Student: The target is an AB hydrolase-1 domain-containing protein from Verrucomicrobiae: MALDWSDWLREHGPKQDAWLLVDMPGYGACEGEPSPWTIRRSLKTLIPTVTDSLGWSAAESHERLRFFGHSLGGGVCLMAAQEFDIRKGVLLAPFTSTMDMSREVLGLPLGFLLWHRFDNQARLKEIDKKGSGKVFILHGRNDEVIPVKMSRQMATELPSTVHYTEVPKARHNTIQQVAVPEIVRALEEAGK

The starting design is a 63-residue minibinder: MFYITFILFFNIDDLTDEAVENFKKLSVSDDDDYDEETGYVSIYLFQPDEDEPQILYRPKDKR

Predicted starting complex, target first:
């Protein structure tokens, strides 16, 4: 929830920045909910409304915006980056793609059914091709939800764009508490 | 309901007084803006010197 992150940012967040916290409806986690909402459609409405309110040109928006996301929220960050040419940010415990996740969880190549939702590695490659990308990835070595090898792979493939920190004792949902200094440093460096 | 949170951030020096006033003019969506298929999208502005986040925006369904 965005309000949980506001508490974290109040206590730890770099004070030179302002933060836009966005809650979007997720995929079918609740019984009886309607079909998942298209995140891209929401981003296409949301971000121009925000940047118009800020009084920014598209070029200023590209230069000024950075992303920060954890887990699936990191996937949304990269969708926004693709759509609005945001090249800098911080990702906590990301995955490579929903296809790769389905293979790891199920042991089956069923990811082709999910291919069109999230391909974070492909979106990081797009940022890398532009030559000015700066994306910090932090991942817990003990992550029990998203294998740390996924962040290792993205860092190995894209060493110019991806700045990788592995956190020895962090799990999937403890990284934001265990790695505060590392996360704050990444947020400061992404903001430069 | 399950929500996905992501964050955008930028240098506070790029946030003008006029931009803050523009954000204050945005309203939280009422029931007429709610879409059962999409739910609510909420945007909050957090500034380091503020006690709590400011609710900024829920996009209207534009069909």
């Amino acid at each position: 929830m965005a309000l949980d992150w506001s508490d974290w940012l109040r206590e730890h967040g770099p004070k030179q920045d302002a933060w836009l916290l966005v809650d979007m409806p997720g995929y079918g986690a609740c019984e009886g909910e309607p079909s998942p909402w298209t995140i891209r459609r929401s981003l296409k409405t949301l971000i121009p409304t925000v940047t118009d309110s800020l009084g920014w040109s598209a070029a200023e928006s590209h230069e000024r915006l950075r992303f920060f996301g954890h887990s699936l929220g990191g996937g949304v960050c990269l969708m926004a980056a693709q759509e609005f040419d945001i090249r800098k940010g911080v990702l906590l415990a990301p995955f490579t793609s929903t296809m790769d996740m389905s293979r790891e969880v199920l042991g089956l190549p069923l990811g082709f059914l999910l291919w069109h939702r999230f391909d974070n590695q492909a979106r990081l490659k797009e940022i890398d091709k532009k030559g000015s990308g700066k994306v910090f990835i932090l991942h817990g070595r003990n992550d029990e939800v998203i294998p740390v090898k996924m962040s290792r792979q993205m860092a190995t493939e894209l060493p110019s764009t991806v700045h990788y920190t592995e956190v020895p004792k962090a799990r999937h949902n403890t990284i934001q508490q265990v790695a505060v200094p590392e996360i704050v440093r990444a947020l400061e460096e992404a903001g430069k | 309901m399950f929500y996905i949170t992501f964050i955008l951030f930028f240098n506070i020096d790029d946030l003008t007084d006029e931009a803050v006033e523009n954000f204050k003019k945005l309203s939280v969506s009422d029931d007429d803006d709610y879409d059962e298929e999409t739910g609510y999208v909420s945007i909050y502005l957090f500034q380091p010197d503020e006690d709590e986040p400011q609710i900024l925006y829920r996009p209207k369904d534009k069909r």

Where do they meet?

Tutor: The binder's first strand pairs with the target's backbone along Ala18 to Met24 and at Arg66 and Phe68. Its second strand pairs along target Trp19 to Asp23, and its helix rests against target Val50, Ser53 and Leu54. All structures and outcomes here are computed estimates, not measurements.

Student: Does valine in place of Phe10 give stronger binding than the starting design, our reference?

Tutor: No, predicted binding weakens. This first-strand position keeps its backbone hydrogen bond to target Ala18, but valine reaches only target Trp56 and Leu65, whereas the ring covers Ala18, Leu20, Leu54 and Trp56. It probably underfills that hydrophobic patch.

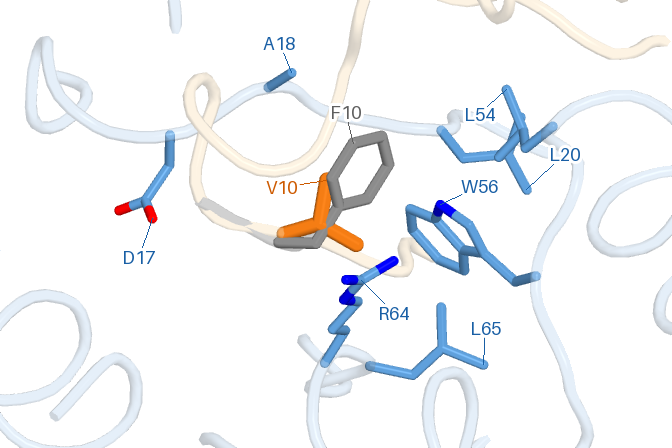
Valine (orange) in place of Phe10 (gray), with target residues in blue, including Leu54 and Trp56. Here and below, any dashes link polar atoms that lie close in one sampled model; the text goes by what most predictions agree on, which may be fewer bonds.

Student: Would a mutant with methionine in place of Ile4, valine in place of Phe6 and lysine in place of binder Ser42 outcompete the reference?

Tutor: No, it is expected to lose. Val6 gives up target Leu43 and Cys77, and Met4 loses a backbone bond to target Met24, though Lys42 gains target Ala29 and Cys30. Poorer first-strand anchoring is plausible, but no substitution is isolated.

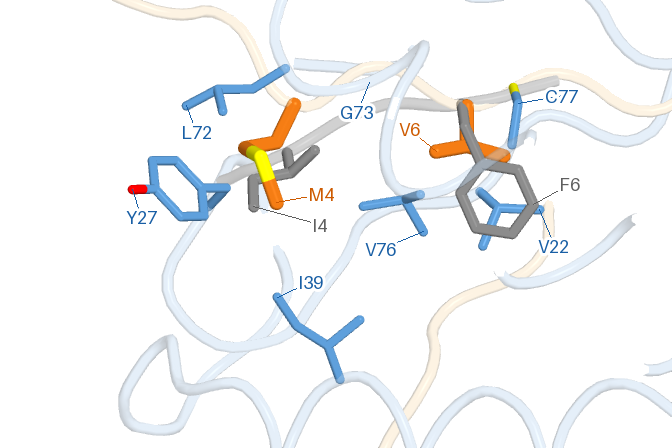
Valine in place of Phe6 and methionine in place of Ile4, near target Leu72 and Val76.

Student: Is glutamate in place of Leu26 harmful or helpful?

Tutor: Neither, by prediction. This helix leucine only grazes target Ser53, and glutamate makes no lasting contact, so little seems at stake.

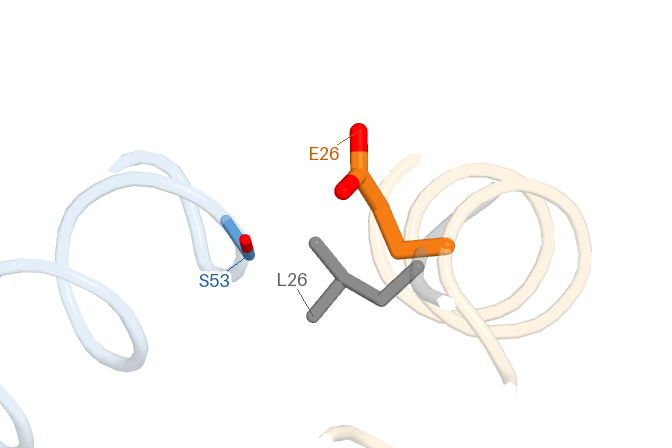
Glutamate in place of Leu26, near target Ser53.

Student: How do aspartate in place of Glu37, alanine in place of Leu45 and leucine in place of Tyr57 alter recognition?

Tutor: Modelled recognition worsens. Second-strand Ala45 only brushes target Leu20, and third-strand Leu57 loses tyrosine's contacts with target Leu46 and Thr49. Loop position 37 stays unengaged, so lost packing is the likelier cause.

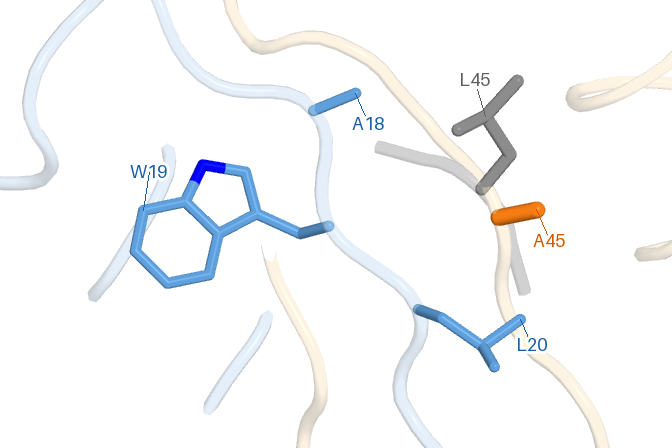
Alanine in place of Leu45, near target Trp19 and Leu20.

Student: Does tyrosine in place of Phe9 strengthen binding?

Tutor: No, predicted binding matches the reference. Both rings lie against the same target residues, including Trp19, Arg66 and Phe68. Tyrosine adds a hydrogen bond to target Leu187's backbone, perhaps only repaying the cost of shedding water.

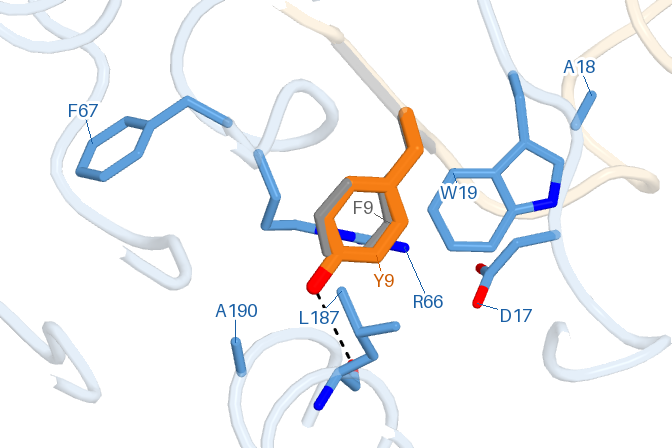
Tyrosine in place of Phe9, near target Trp19, Arg66 and Leu187.

Student: Would valine in place of Phe2, leucine in place of Tyr3 and arginine in place of Leu8 beat the reference?

Tutor: No, this mutant is predicted to lose by a wide margin. Leu8 lies against target Leu20 and Phe67, whereas Arg8 forms a salt bridge with target Asp17 near the like-charged Arg66. The binder shifts, losing backbone bonds to target Leu20, Met24 and Gly26. Charge in a hydrophobic slot may displace the strand, though the other substitutions could contribute.

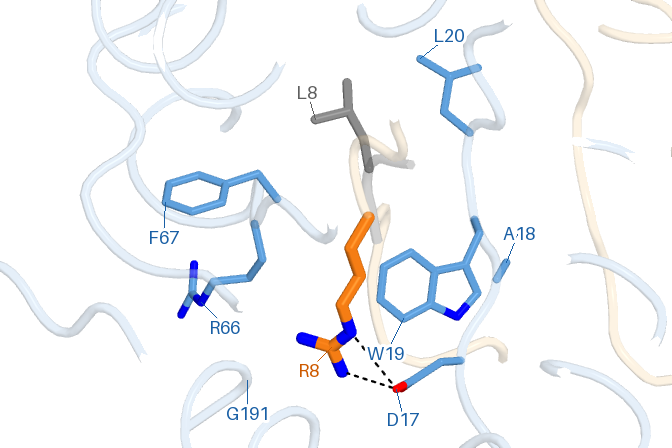
Arginine in place of Leu8, near target Asp17 and Arg66.

Student: Does alanine in place of binder Ser42 hurt or help?

Tutor: Neither, in the prediction. This second-strand residue bonds to target Asp23 through its backbone, which alanine does equally well.

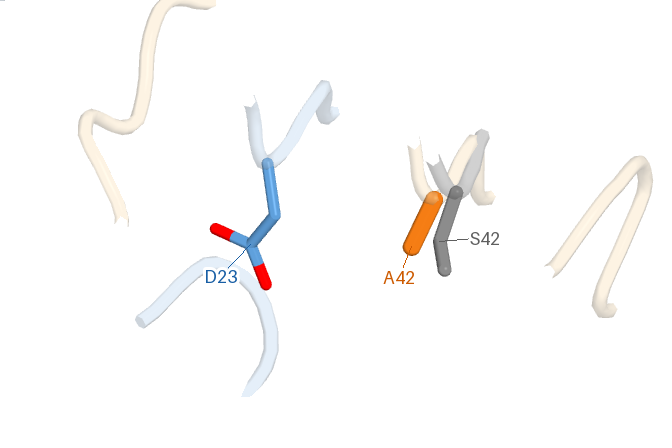
Alanine in place of binder Ser42, beside target Asp23.

Student: What happens to recognition with histidine in place of Tyr3, tyrosine in place of Phe6 and glutamine in place of Leu8?

Tutor: Computed recognition is about the same. His3 loses target Asp23 and Met24, but Tyr6 still reaches target Leu43, Val76 and Cys77, and Gln8 retains target Leu20 and Phe67. Keeping a ring at 6 and a neutral chain at 8 may preserve the fit.

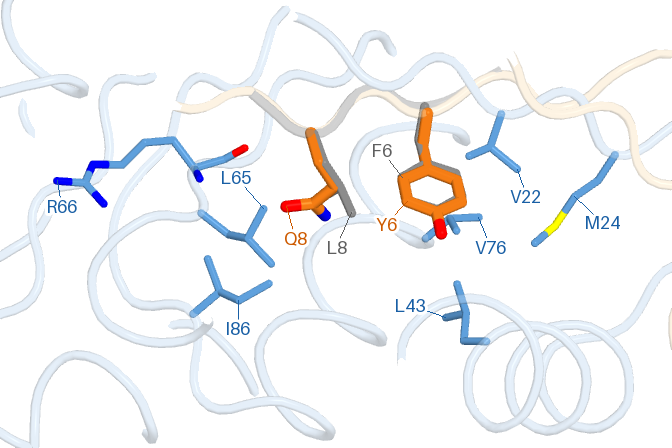
Tyrosine in place of Phe6 and glutamine in place of Leu8, near target Leu43, Leu65 and Val76.

Student: Does leucine in place of Ile7 bring stronger binding?

Tutor: Yes, stronger binding is predicted, and this mutant becomes the reference. Both side chains touch target Trp5, Trp19, Leu21 and Phe68, so the local contacts don't explain it. Leucine's shape may suit this aromatic pocket better. Elsewhere, binder Glu37 and Thr38 gain contacts with target Ser42, Thr45 and Leu46.

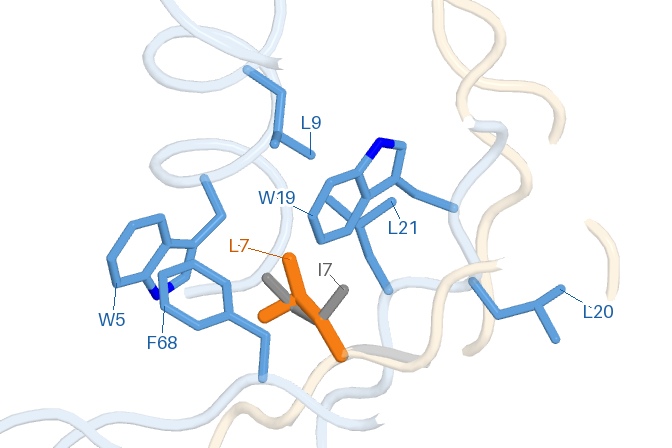
Leucine in place of Ile7, among target Trp5, Trp19, Leu21 and Phe68.

Student: Would glutamine in place of Asn11, valine in place of Ala19 and proline in place of Tyr44 outcompete this reference?

Tutor: No, the mutant is expected to lose. Gln11 gains a hydrogen bond to target Gly191 and Val19 keeps target Leu54, but Pro44 loses tyrosine's packing with target Leu3 and Leu21 and its backbone bond to Leu21. Lacking an amide hydrogen, proline plausibly disrupts second-strand pairing.

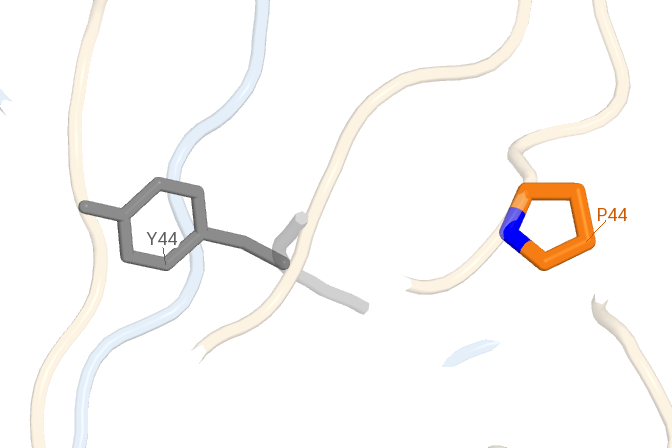
Proline in place of Tyr44, with the old binder laid onto the new pose and no target residue close enough to draw.

Student: Is phenylalanine in place of Ser27 harmful or helpful?

Tutor: Neither, as modelled. Neither loop residue settles against the target, so the ring apparently goes unused in this mutant.

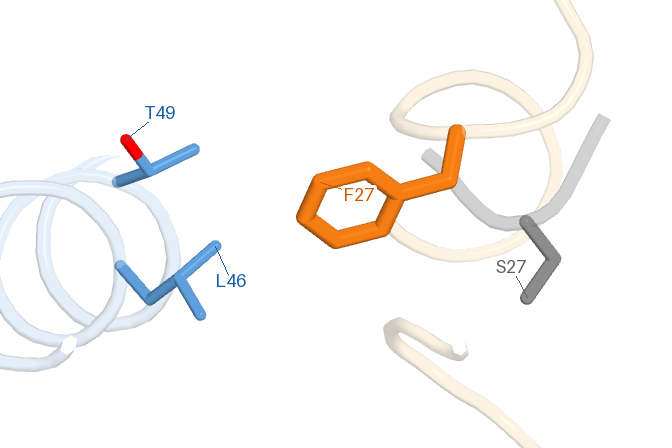
Phenylalanine in place of Ser27, with target Leu46 and Thr49.

Student: How do leucine in place of Phe2, histidine in place of Leu26 and serine in place of Tyr40 affect recognition?

Tutor: Predicted recognition hardly changes. Leu2 trades target Leu72 for Tyr27 and a backbone bond to Gly26, while His26 and Ser40 release target Thr49 and Pro34. These contacts may be peripheral, or the changes may cancel.

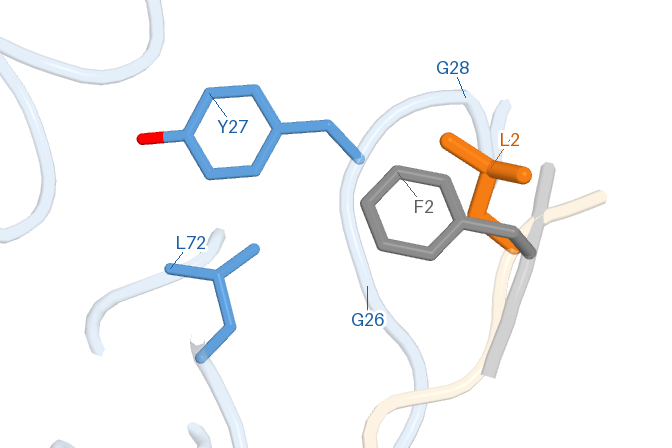
Leucine in place of Phe2, near target Gly26, Tyr27 and Leu72.

Student: Do isoleucine in place of Phe6, tyrosine in place of Leu8 and leucine in place of Phe10 strengthen binding?

Tutor: No, predicted binding weakens greatly. The first strand slips out of register: Ile6 takes over Leu7's bond to target Phe68, Tyr8 occupies Phe9's site, and Leu10 moves to target Arg64. Their backbone bonds to target Val22, Leu20 and Ala18 disappear. The pattern of side-chain sizes may set the alignment.

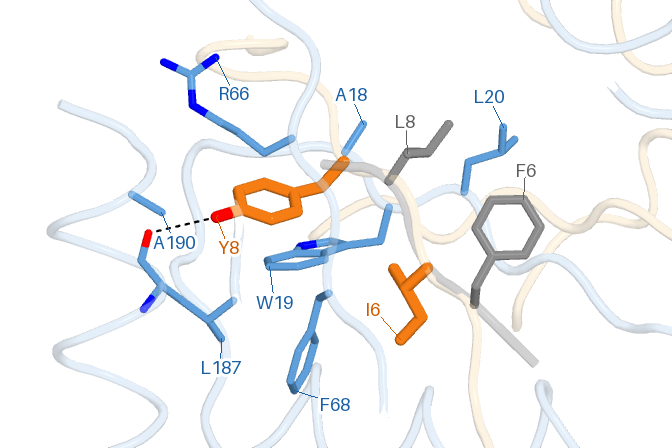
Isoleucine in place of Phe6 and tyrosine in place of Leu8, near target Trp19, Arg66 and Phe68.

Student: Would arginine in place of binder Met1, glutamate in place of Phe9 and alanine in place of binder Ser42 beat the reference?

Tutor: Plausibly not; the predictions look evenly matched. Glu9 loses packing with target Phe67, Phe68 and Leu187 and sits near the like-charged Asp17, but a salt bridge to target Arg66 may compensate. Arg1 only skims the target, and Ala42 keeps its backbone bond.

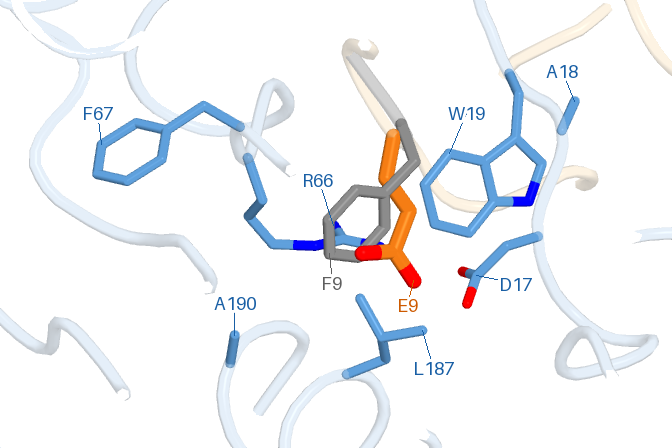
Glutamate in place of Phe9, near target Asp17 and Arg66.

Student: Are leucine in place of Phe23, phenylalanine in place of Ser27 and leucine in place of Thr38 harmful or helpful?

Tutor: Helpful, by prediction, and this mutant becomes the reference. In the helix, Leu23 keeps target Val50 and Ser53 but releases Leu54. Phe27 now meets target Thr49, and loop residue Leu38 keeps target Thr45 and Leu46 while adding a backbone hydrogen bond to target Ser42. Together they may fit this target helix better. Phe27 alone makes no clear difference, and the credit cannot be divided.

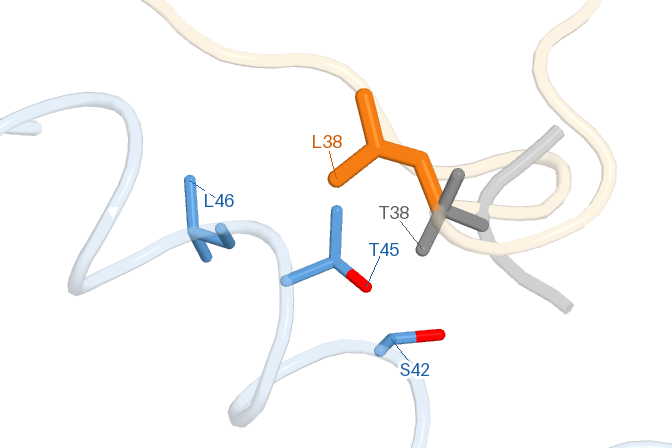
Leucine in place of Thr38, near target Ser42, Thr45 and Leu46.

Student: Which design is best overall?

Tutor: The one carrying Leu7, Leu23, Phe27 and Leu38: MFYITFLLFFNIDDLTDEAVENLKKLFVSDDDDYDEELGYVSIYLFQPDEDEPQILYRPKDKR

It is predicted to bind far better than the start, with a confidently modelled interface.

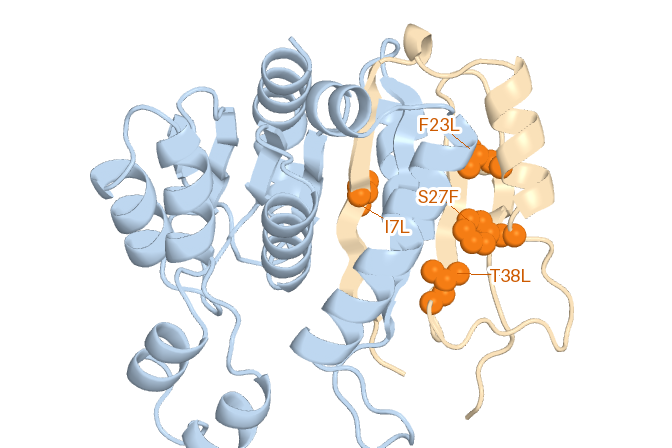
The final complex, with the target pale blue, the binder pale orange and side chains that differ from the start as orange spheres.

Student: What does this target want from a binder?

Tutor: The predictions favor a first strand held in register, with an aromatic ring at binder position 6, leucine at 7, a neutral chain such as leucine or glutamine at 8, and phenylalanine at 10. They also favor a paired second strand retaining Tyr44, and the hydrophobic combination of Leu23, Phe27 and Leu38 against the target's helix. Binder positions 9 and 26 tolerate varied chemistry, and 42 accepts alanine. They disfavor shrinking Phe10 to valine and, judging from combined substitutions, valine or isoleucine at 6, arginine or tyrosine at 8, proline at 44, and trimming Leu45 and Tyr57 together.